The starting design is a 79-residue minibinder modelled against the eukaryotic N-terminal methionine acetyltransferase NatE. All structures and binding effects described here are predictions, not measurements.

Target sequence: MKPKARSELGDVTVHNIKQLKKLNSVVFPVTYNEKFYKDVLEGGELAKLAYYNDIVVGGVCCRVDKSEEGRRLYIMTLGCLAPYRRLGIGTVMLEHVLKICEKDGNIDNIYLHVQVSNQGAIDFYKKFGFEIIETKKQYYKRIDPADAYVLQKTLKRSDNKKE

Starting binder sequence: MSELYRILNELLDNGVLTKEEFTEKLYMVAAMERGDSESPLVNGYGEESYEEYYEKHKDEFEKVEKELKELYKKLKASQ

A model of the two together, with the target as the first chain:
């Protein structure tokens, strides 16, 4: 009988940012620079580490973008170590993102980019109501395929929240 | 990659690896299986292709794989 998986989210701080850097270097096919991590530290709850039995195995980093179309939450990174995928850790992280949007009340949509070949990610986000809204040709500069889908989840805004 | 992950867990469960040793080797095993793009990416921050990453760390990956297989062989011989 295997122990049950225990997934917890923790804050990203100046004291553990190196763990996030290490995780991201292993999980994603690109490396992120110091500006990325400065932005993460300034984002508060927009970034979290995911723990499994006290081991950092995943993480999520987001930002809020202002545009002519309103305020959008952009998921910059969301992932976990390959051996820990399909254990619900991604769901815990994405549910955190959804809770941020609910508490904010003024986020029009959530969006992100994925490689067109990343069927696992596409399937995952579609289960949460994300739709492919665009294909960005040659979006990634140093990996193949270079094309990305833009996935977006539209959030409903209620006028009663203004009161 | 699922073979090395199974080996890692058995080595941890049987006390061959400490949690710290398990974590270090886990990250190396996961790095060997990374591949291109498994999650959302942000354009405009630094980039390194999987091929560049793999070649940079090839010797380390091979060393970890050999070490894990040797530890597993010893564990199975003791069972």
């Amino acid at each position: 009988m295997k122990p049950k998986a225990r997934s917890e989210l923790g804050d990203v701080t100046v004291h553990n940012i190196k763990q996030l850097k290490k995780l991201n270097s292993v999980v994603f096919p690109v490396t992120y620079n110091e500006k990325f991590y400065k932005d993460v530290l300034e984002g508060g709850e927009l970034a979290k580490l995911a723990y499994y039995n006290d081991i950092v195995v995943g993480g999520v980093c987001c930002r809020v973008d202002k545009s002519e179309e309103g305020r959008r939450l952009y998921i910059m990174t969301l992932g976990c170590l390959a051996p820990y995928r399909r254990l619900g850790i991604g769901t815990v992280m994405l549910e955190h993102v959804l809770k941020i949007c609910e508490k904010d009340g003024n986020i029009d949509n959530i969006y992100l980019h994925v490689q067109v070949s990343n069927q696992g990610a596409i399937d995952f986000y579609k289960k949460f109501g994300f739709e492919i809204i665009e294909t960005k040709k040659q979006y990634y500069k140093r990996i193949d395929p270079a094309d990305a889908y833009v996935l977006q989840k539209t959030l409903k805004r209620s006028d009663n929240k203004k009161e | 990659m699922s073979e090395l992950y199974r080996i890692l867990n058995e080595l941890l469960d049987n006390g061959v690896l400490t949690k710290e040793e398990f974590t270090e080797k886990l990250y190396m095993v996961a790095a060997m299986e990374r591949g291109d793009s498994e999650s959302p990416l942000v354009n405009g921050y630094g980039e390194e292709s999987y091929e560049e990453y793999y070649e940079k760390h090839k010797d380390e990956f091979e060393k970890v794989e050999k070490e894990l297989k040797e530890l597993y062989k010893k564990l199975k011989a003791s069972q």

The binder's first two helices rest on the target's Val26, Ile55, Leu81, Pro83 and Tyr84. A loop carrying binder Arg34 leads into a strand, residues 38 to 43, that runs past the target's Phe28, Met76, Leu78 and His113. Another loop and a third helix reach target Thr31 and Arg142.

## Mutant 1: positions 9 and 40

Binder Asn9, in the first helix, makes no stable contact, while Pro40, in the strand, packs against the target's Leu78, Leu112 and Tyr125. The mutations are Asn9 to Phe and Pro40 to Leu.

This mutant scores above the starting design and becomes the best design so far. Phe9 packs against target Pro83 and Tyr84, whereas Leu40 only grazes target Phe28 and Asn118. The new ring contacts may help, as may freeing a backbone NH by removing proline, but the two effects cannot be separated.

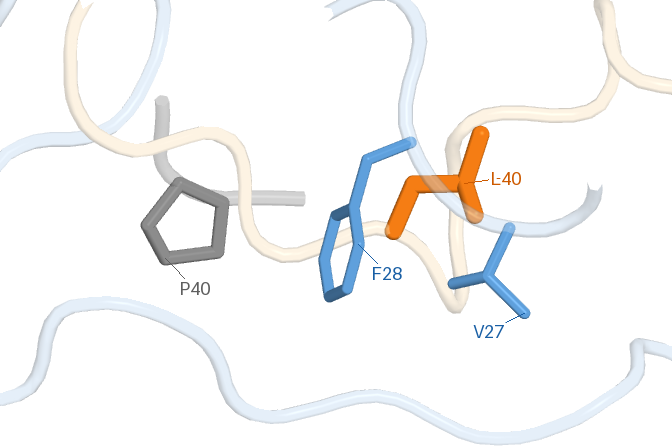
Pro40 to Leu near target Val27 and Phe28, with the old binder overlaid on the new pose; the old side chain is gray, the new one orange and target residues blue. Here and below, any dashes link polar atoms that lie close in one sampled model; only those that persist from model to model count as bonds in the text.

## Mutant 2: position 39

Ser39 to Tyr enlarges a strand residue that now touches target Arg85.

The mutant scores level with the best design so far and is set aside. Tyr39 reaches the target's Gly79, Cys80, Arg85 and Phe124, but binder Met1 and Asn43 lose contacts, which may cancel the gain.

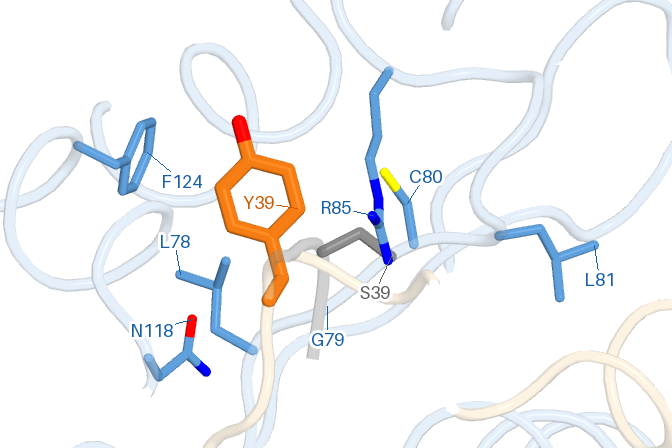
Ser39 to Tyr among target Gly79, Cys80, Arg85 and Phe124.

## Mutant 3: positions 43 and 47

Binder Asn43 hydrogen-bonds to the target's Tyr32, Ile75, Met76 and His113, and Glu47 lies against target residues 140 to 142. The mutations are Asn43 to Gly and Glu47 to Asp.

The outcome is essentially unchanged, and neither is kept. Gly43 and Asp47 bond through their backbones to target Tyr74 and Thr31, respectively, so the old side-chain bonds appear replaceable.

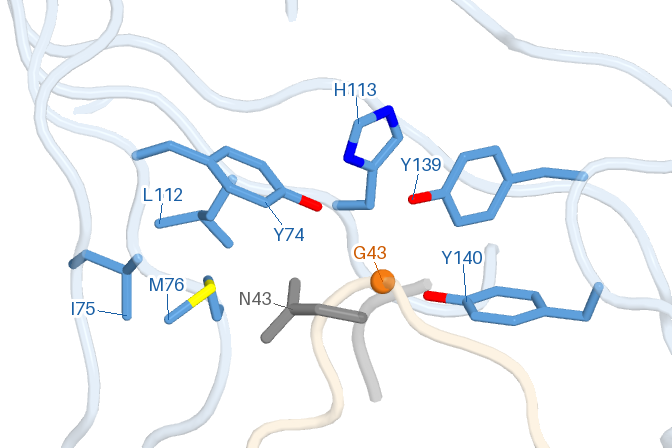
Asn43 to Gly near target Tyr74, Ile75, Met76 and His113.

## Mutant 4: position 41

Leu41 to Glu puts a charge on a strand residue that packs against target Leu78 and Tyr125.

It scores about even with the best design so far, which stands. Glu41 moves to hydrogen-bond with target Tyr74 and Tyr139, and these polar partners probably offset the lost hydrophobic packing.

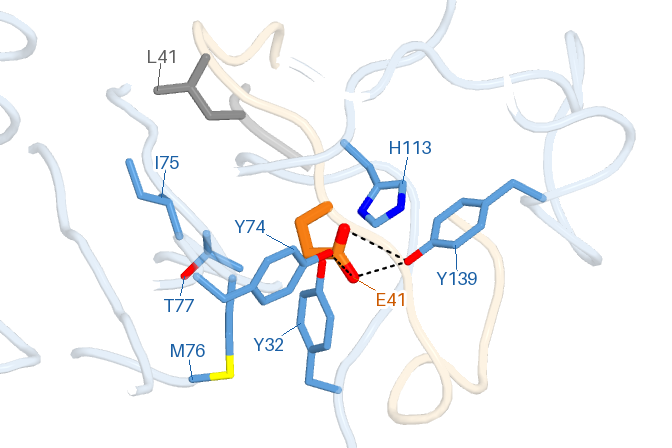
Leu41 to Glu near target Tyr74, Met76 and Tyr139, with the old binder overlaid on the new pose.

## Mutant 5: position 46

Binder Gly46, in a loop, forms a backbone hydrogen bond with target Thr31. The mutation is Gly46 to His.

No real difference results, and glycine stays. His46 only brushes the target's Val30, Thr31 and Asn33, suggesting that this spot offers a side chain little to grip.

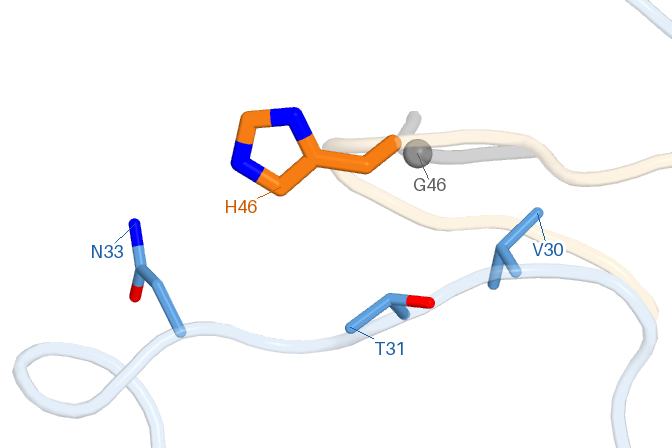
Gly46 to His beside target Val30, Thr31 and Asn33.

## Mutant 6: positions 39, 41, 45 and 47

The mutations are Ser39 to Ile, Leu41 to Ala, Tyr45 to Glu and Glu47 to Ser. On the target, binder Ser39 touches Arg85, Leu41 packs against Leu78 and Tyr125, Tyr45 grazes Val30, Thr31 and Lys141, and Glu47 meets residues 140 to 142.

The combination scores above the best design so far, and all four carry forward. Ile39 packs on target Phe28, Glu45 forms a salt bridge with target Arg63, and Ser47 bonds to target Thr31. Ala41 nestles against the target's Ile75, Thr77, Leu78 and Leu112. Backbone hydrogen bonds now join binder Ala41 to target Leu78 and binder Glu38 to target Cys80. Closer strand pairing is a plausible cause, though no single mutation can be credited.

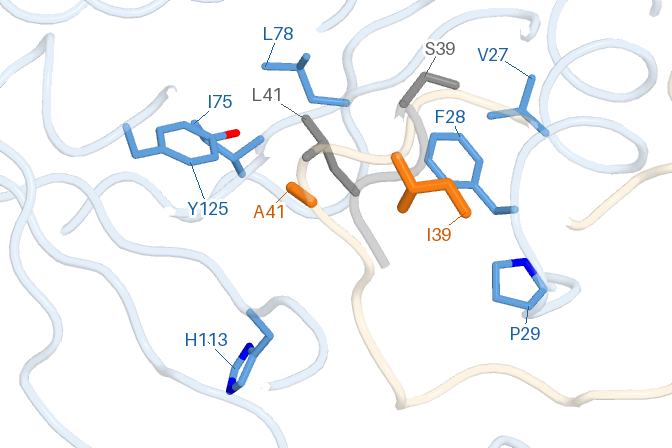
Leu41 to Ala and Ser39 to Ile near target Phe28, Ile75 and Leu78.

## Mutant 7: positions 12, 33, 38 and 43

Binder Leu12 and Glu33 have no lasting target contacts. Glu38 lies against target Cys80 and Arg85, and Asn43 against target Tyr32, Tyr74, Met76 and Tyr139. The mutations are Leu12 to Tyr, Glu33 to Asn, Glu38 to Asp and Asn43 to Gly.

Scoring above its parent, this mutant becomes the best design so far. Tyr12 and Asn33 stay clear of the target, Asp38 keeps the same partners, and Gly43 retains backbone bonds to target Tyr32 and Met76. Binder Arg34 and Ser37 gain contacts with target Val26, so the loop may sit better, but the responsible mutation is unclear.

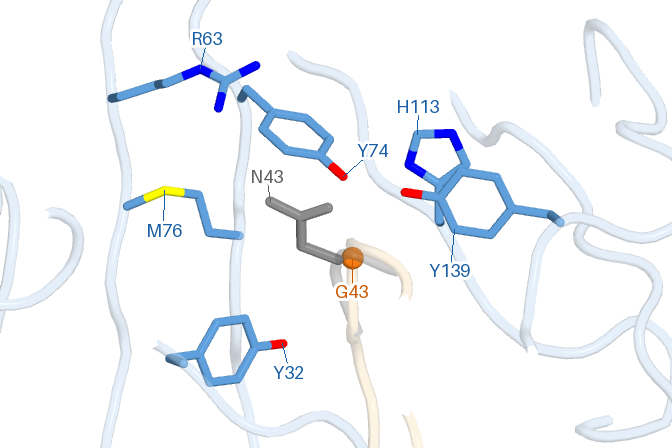
Asn43 to Gly near target Tyr32, Tyr74, Met76 and Tyr139.

## Mutant 8: positions 37, 41, 48 and 50

The mutations are Ser37 to Glu, Ala41 to Asp, Glu48 to Gln and Tyr50 to Phe. On the target, binder Ser37 contacts Val26, Val27 and Arg85, Ala41 sits against Ile75, Leu78 and Leu112, Glu48 bonds to Pro29, and Tyr50 packs on Pro29 and Ile143.

The result scores far below the best design so far and is discarded. Glu37 keeps only the bond to target Arg85, Gln48 shifts to target Thr31, and Phe50 stays on target Pro29. Asp41 leaves its hydrophobic site for target Phe28, losing the backbone bond to Leu78. Disrupted pairing may contribute. Glutamate was tolerated here in an earlier background, but it found polar partners that Asp41 does not.

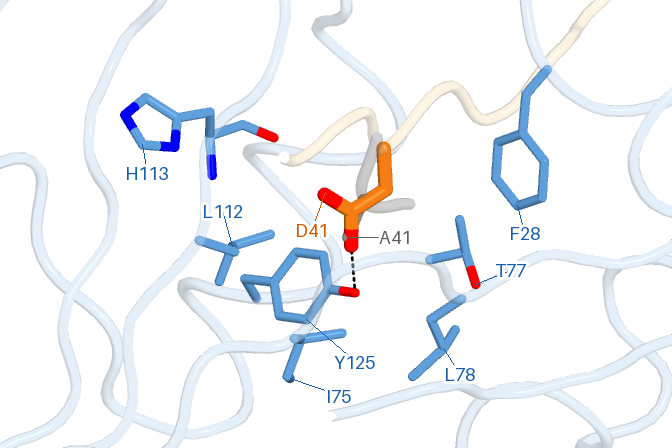
Ala41 to Asp near target Phe28, Ile75, Leu78 and Leu112.

## Mutant 9: positions 41 and 42

Binder Ala41 pairs with target Leu78, while Val42 packs on the target's Phe28, Val30 and Tyr140 and bonds to its His113. The mutations are Ala41 to Phe and Val42 to Ala.

This pair scores below the best design so far and is dropped. Phe41 moves toward target Phe28 and Tyr140, Ala42 moves to target Met76, and both lose their original backbone bonds. Reversing the small-then-larger pattern seems to push the strand out of register.

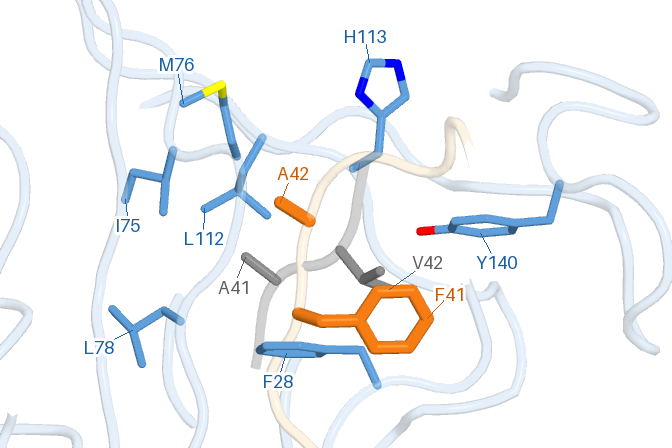
Ala41 to Phe and Val42 to Ala among target Phe28, Met76, Leu78 and Tyr140.

## Mutant 10: position 13

Asp13 to Glu lengthens a residue of the first helix that has no steady target contact.

The mutant ties, more or less, with the best design so far and is not kept. Glu13 also stays off the target and carries the same charge, which likely explains the lack of effect.

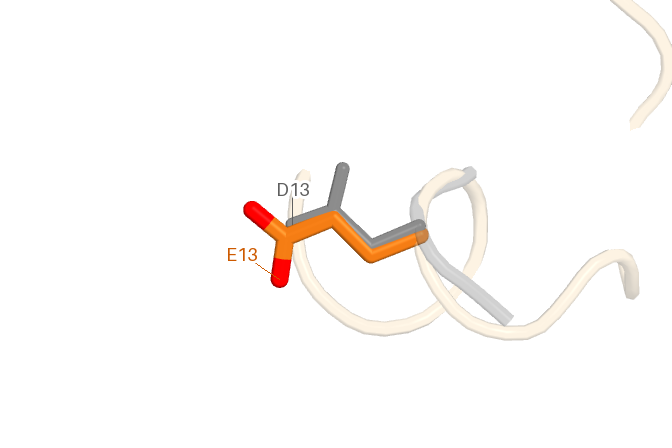
Asp13 to Glu, with no target residue near enough to draw.

## Mutant 11: position 50

Binder Tyr50, in the third helix, packs against target Pro29 and Ile143. The mutation is Tyr50 to Asp.

It scores above the best design so far and replaces it. Asp50 hardly reaches target Pro29, but binder Ser47 gains bonds to the backbones of target Pro29 and Thr31. Removing the ring may let the preceding loop settle, although other bonds are lost and the contacts do not fully explain the gain.

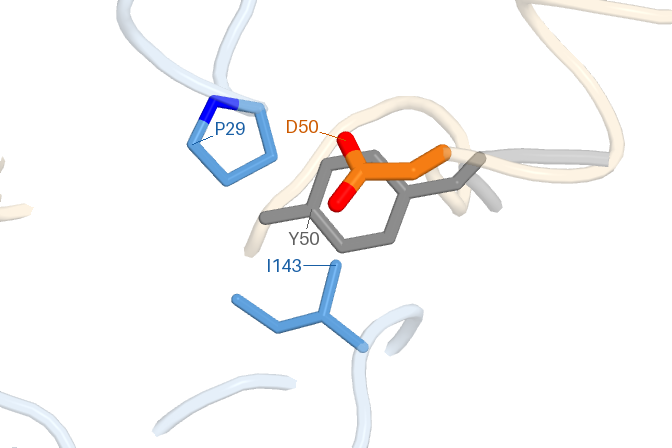
Tyr50 to Asp near target Pro29 and Ile143.

## Mutant 12: positions 22, 26, 40 and 42

Four hydrophobic residues grow: Phe22 to Tyr, Leu26 to Tyr, Leu40 to Phe and Val42 to Ile. On the target, binder Phe22 touches Ile55, Leu26 touches Leu81 and Tyr84, Leu40 now packs among Leu78, Ala121, Phe124 and Tyr125, and Val42 meets Phe28, Val30 and Tyr140.

The mutant falls far below the best design so far and is abandoned. The new residues keep nearly the same partners, though Ile42 trades target Phe28 for Pro29. Binder Lys19 loses its salt bridge to target Asp54, and binder Tyr27 its bond to target Gln19. Extra bulk may unseat the second helix, but the contacts identify no single cause.

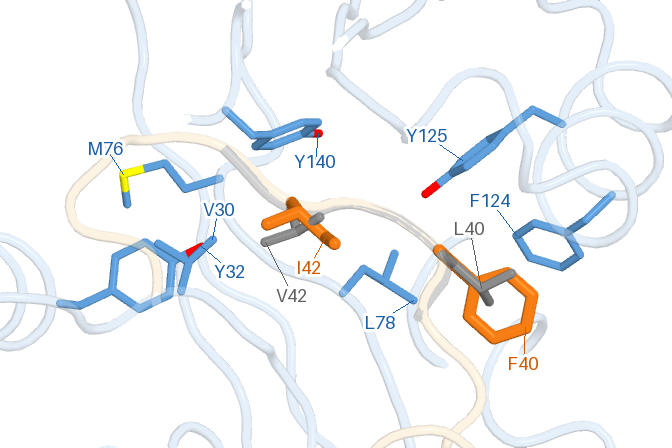
Leu40 to Phe and Val42 to Ile near target Val30, Leu78, Phe124, Tyr125 and Tyr140.

## Mutant 13: position 34

Arg34 to Leu alters a loop residue lying across the target's Val26, Val27 and Pro29.

This lone mutation scores far below the best design so far, so arginine stays. Leu34 keeps target Val26 and Pro29 but misses Val27, and binder Ser47 loses its bond to target Pro29. Hydrophobicity alone seems insufficient, and arginine's reach or polar tip probably matters.

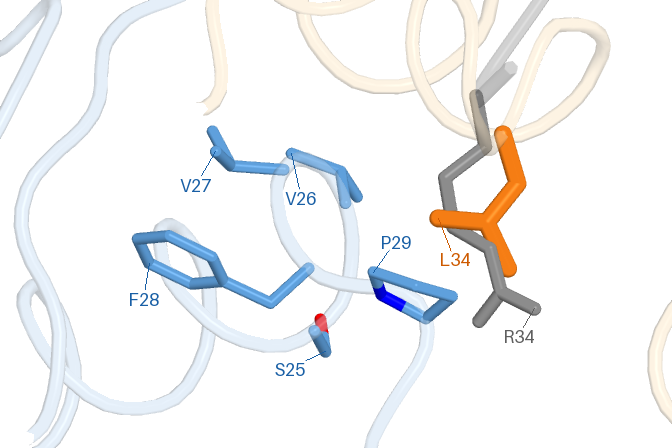
Arg34 to Leu beside target Val26, Val27 and Pro29.

## Mutant 14: positions 34 and 42

Binder Arg34 covers target Val26, Val27 and Pro29, and Val42 packs on target Phe28, Val30 and Tyr140. The mutations are Arg34 to Ala and Val42 to Asn.

The pair scores far below the best design so far and is not retained. Ala34 has no stable contact, while Asn42 adds a hydrogen bond to target Tyr140 but loses Val30. Given the leucine result, removing arginine could account for the drop, leaving the effect of Asn42 uncertain.

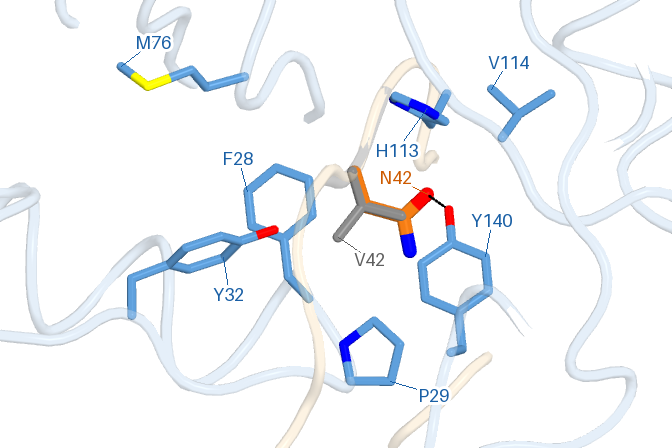
Val42 to Asn near target Phe28, His113 and Tyr140.

## Mutant 15: positions 19, 38, 45 and 50

The mutations are Lys19 to Arg, Asp38 to Glu, Glu45 to Met and Asp50 to Glu. On the target, binder Lys19 contacts residues 53 to 55, Asp38 meets Cys80 and Arg85, Glu45 now bonds to Lys141, and Asp50 grazes Pro29.

Together they score below the best design so far, which stands. Arg19 keeps the salt bridge to target Asp54, Glu38 adds one to target Arg85, and Glu50 still only grazes target Pro29. Met45 leaves target Lys141 for Tyr32, and binder Ser37 and Ser47 lose hydrogen bonds. Poorer loop seating may outweigh the added salt bridge.

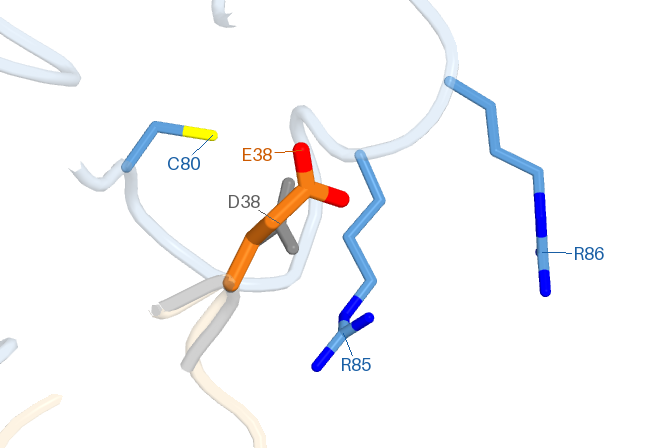
Asp38 to Glu near target Cys80, Arg85 and Arg86.

## The final design

Mutant 11, which also inherits the mutations of mutants 1, 6 and 7, is the overall best. It scores far above the starting design, and its interface is predicted with confidence.

Final binder sequence: MSELYRILFELYDNGVLTKEEFTEKLYMVAAMNRGDSDILAVGGEGSESDEEYYEKHKDEFEKVEKELKELYKKLKASQ

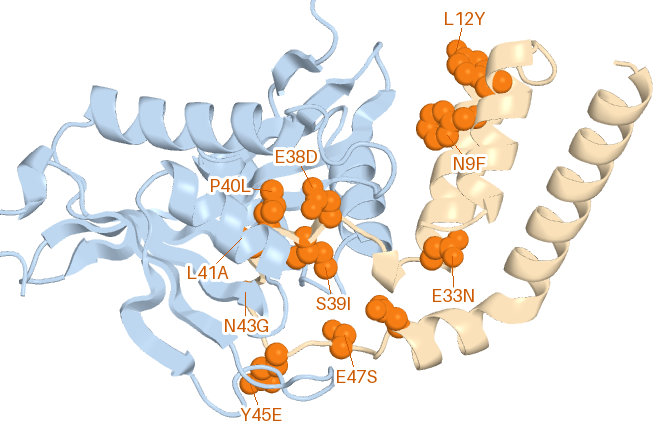
The final complex, with the target pale blue, the binder pale orange and side chains that differ from the start shown as orange spheres.

## What the target wants

The predictions favor a binder strand whose backbone bonds to the target's Met76, Leu78, Cys80 and His113. Its best pattern is a short acid at 38, hydrophobic Ile39 and Leu40, small Ala41, Val42 against target Phe28 and Tyr140, and Gly43. These choices come from combined mutations, so their individual value is uncertain.

The evidence is most direct for a long arginine at binder position 34, across target Val26, Val27 and Pro29, and for aspartate over tyrosine at 50. In the helices, the favored design has Phe9, Phe22, Leu26 and Tyr27 covering the target's Ile55, Leu81, Pro83 and Tyr84, with Lys19 opposite target Asp54.

The models argue against shortening Arg34, enlarging several packed side chains at once, or disturbing the strand's register at 41 and 42. Extra side-chain contacts do not by themselves improve predicted binding.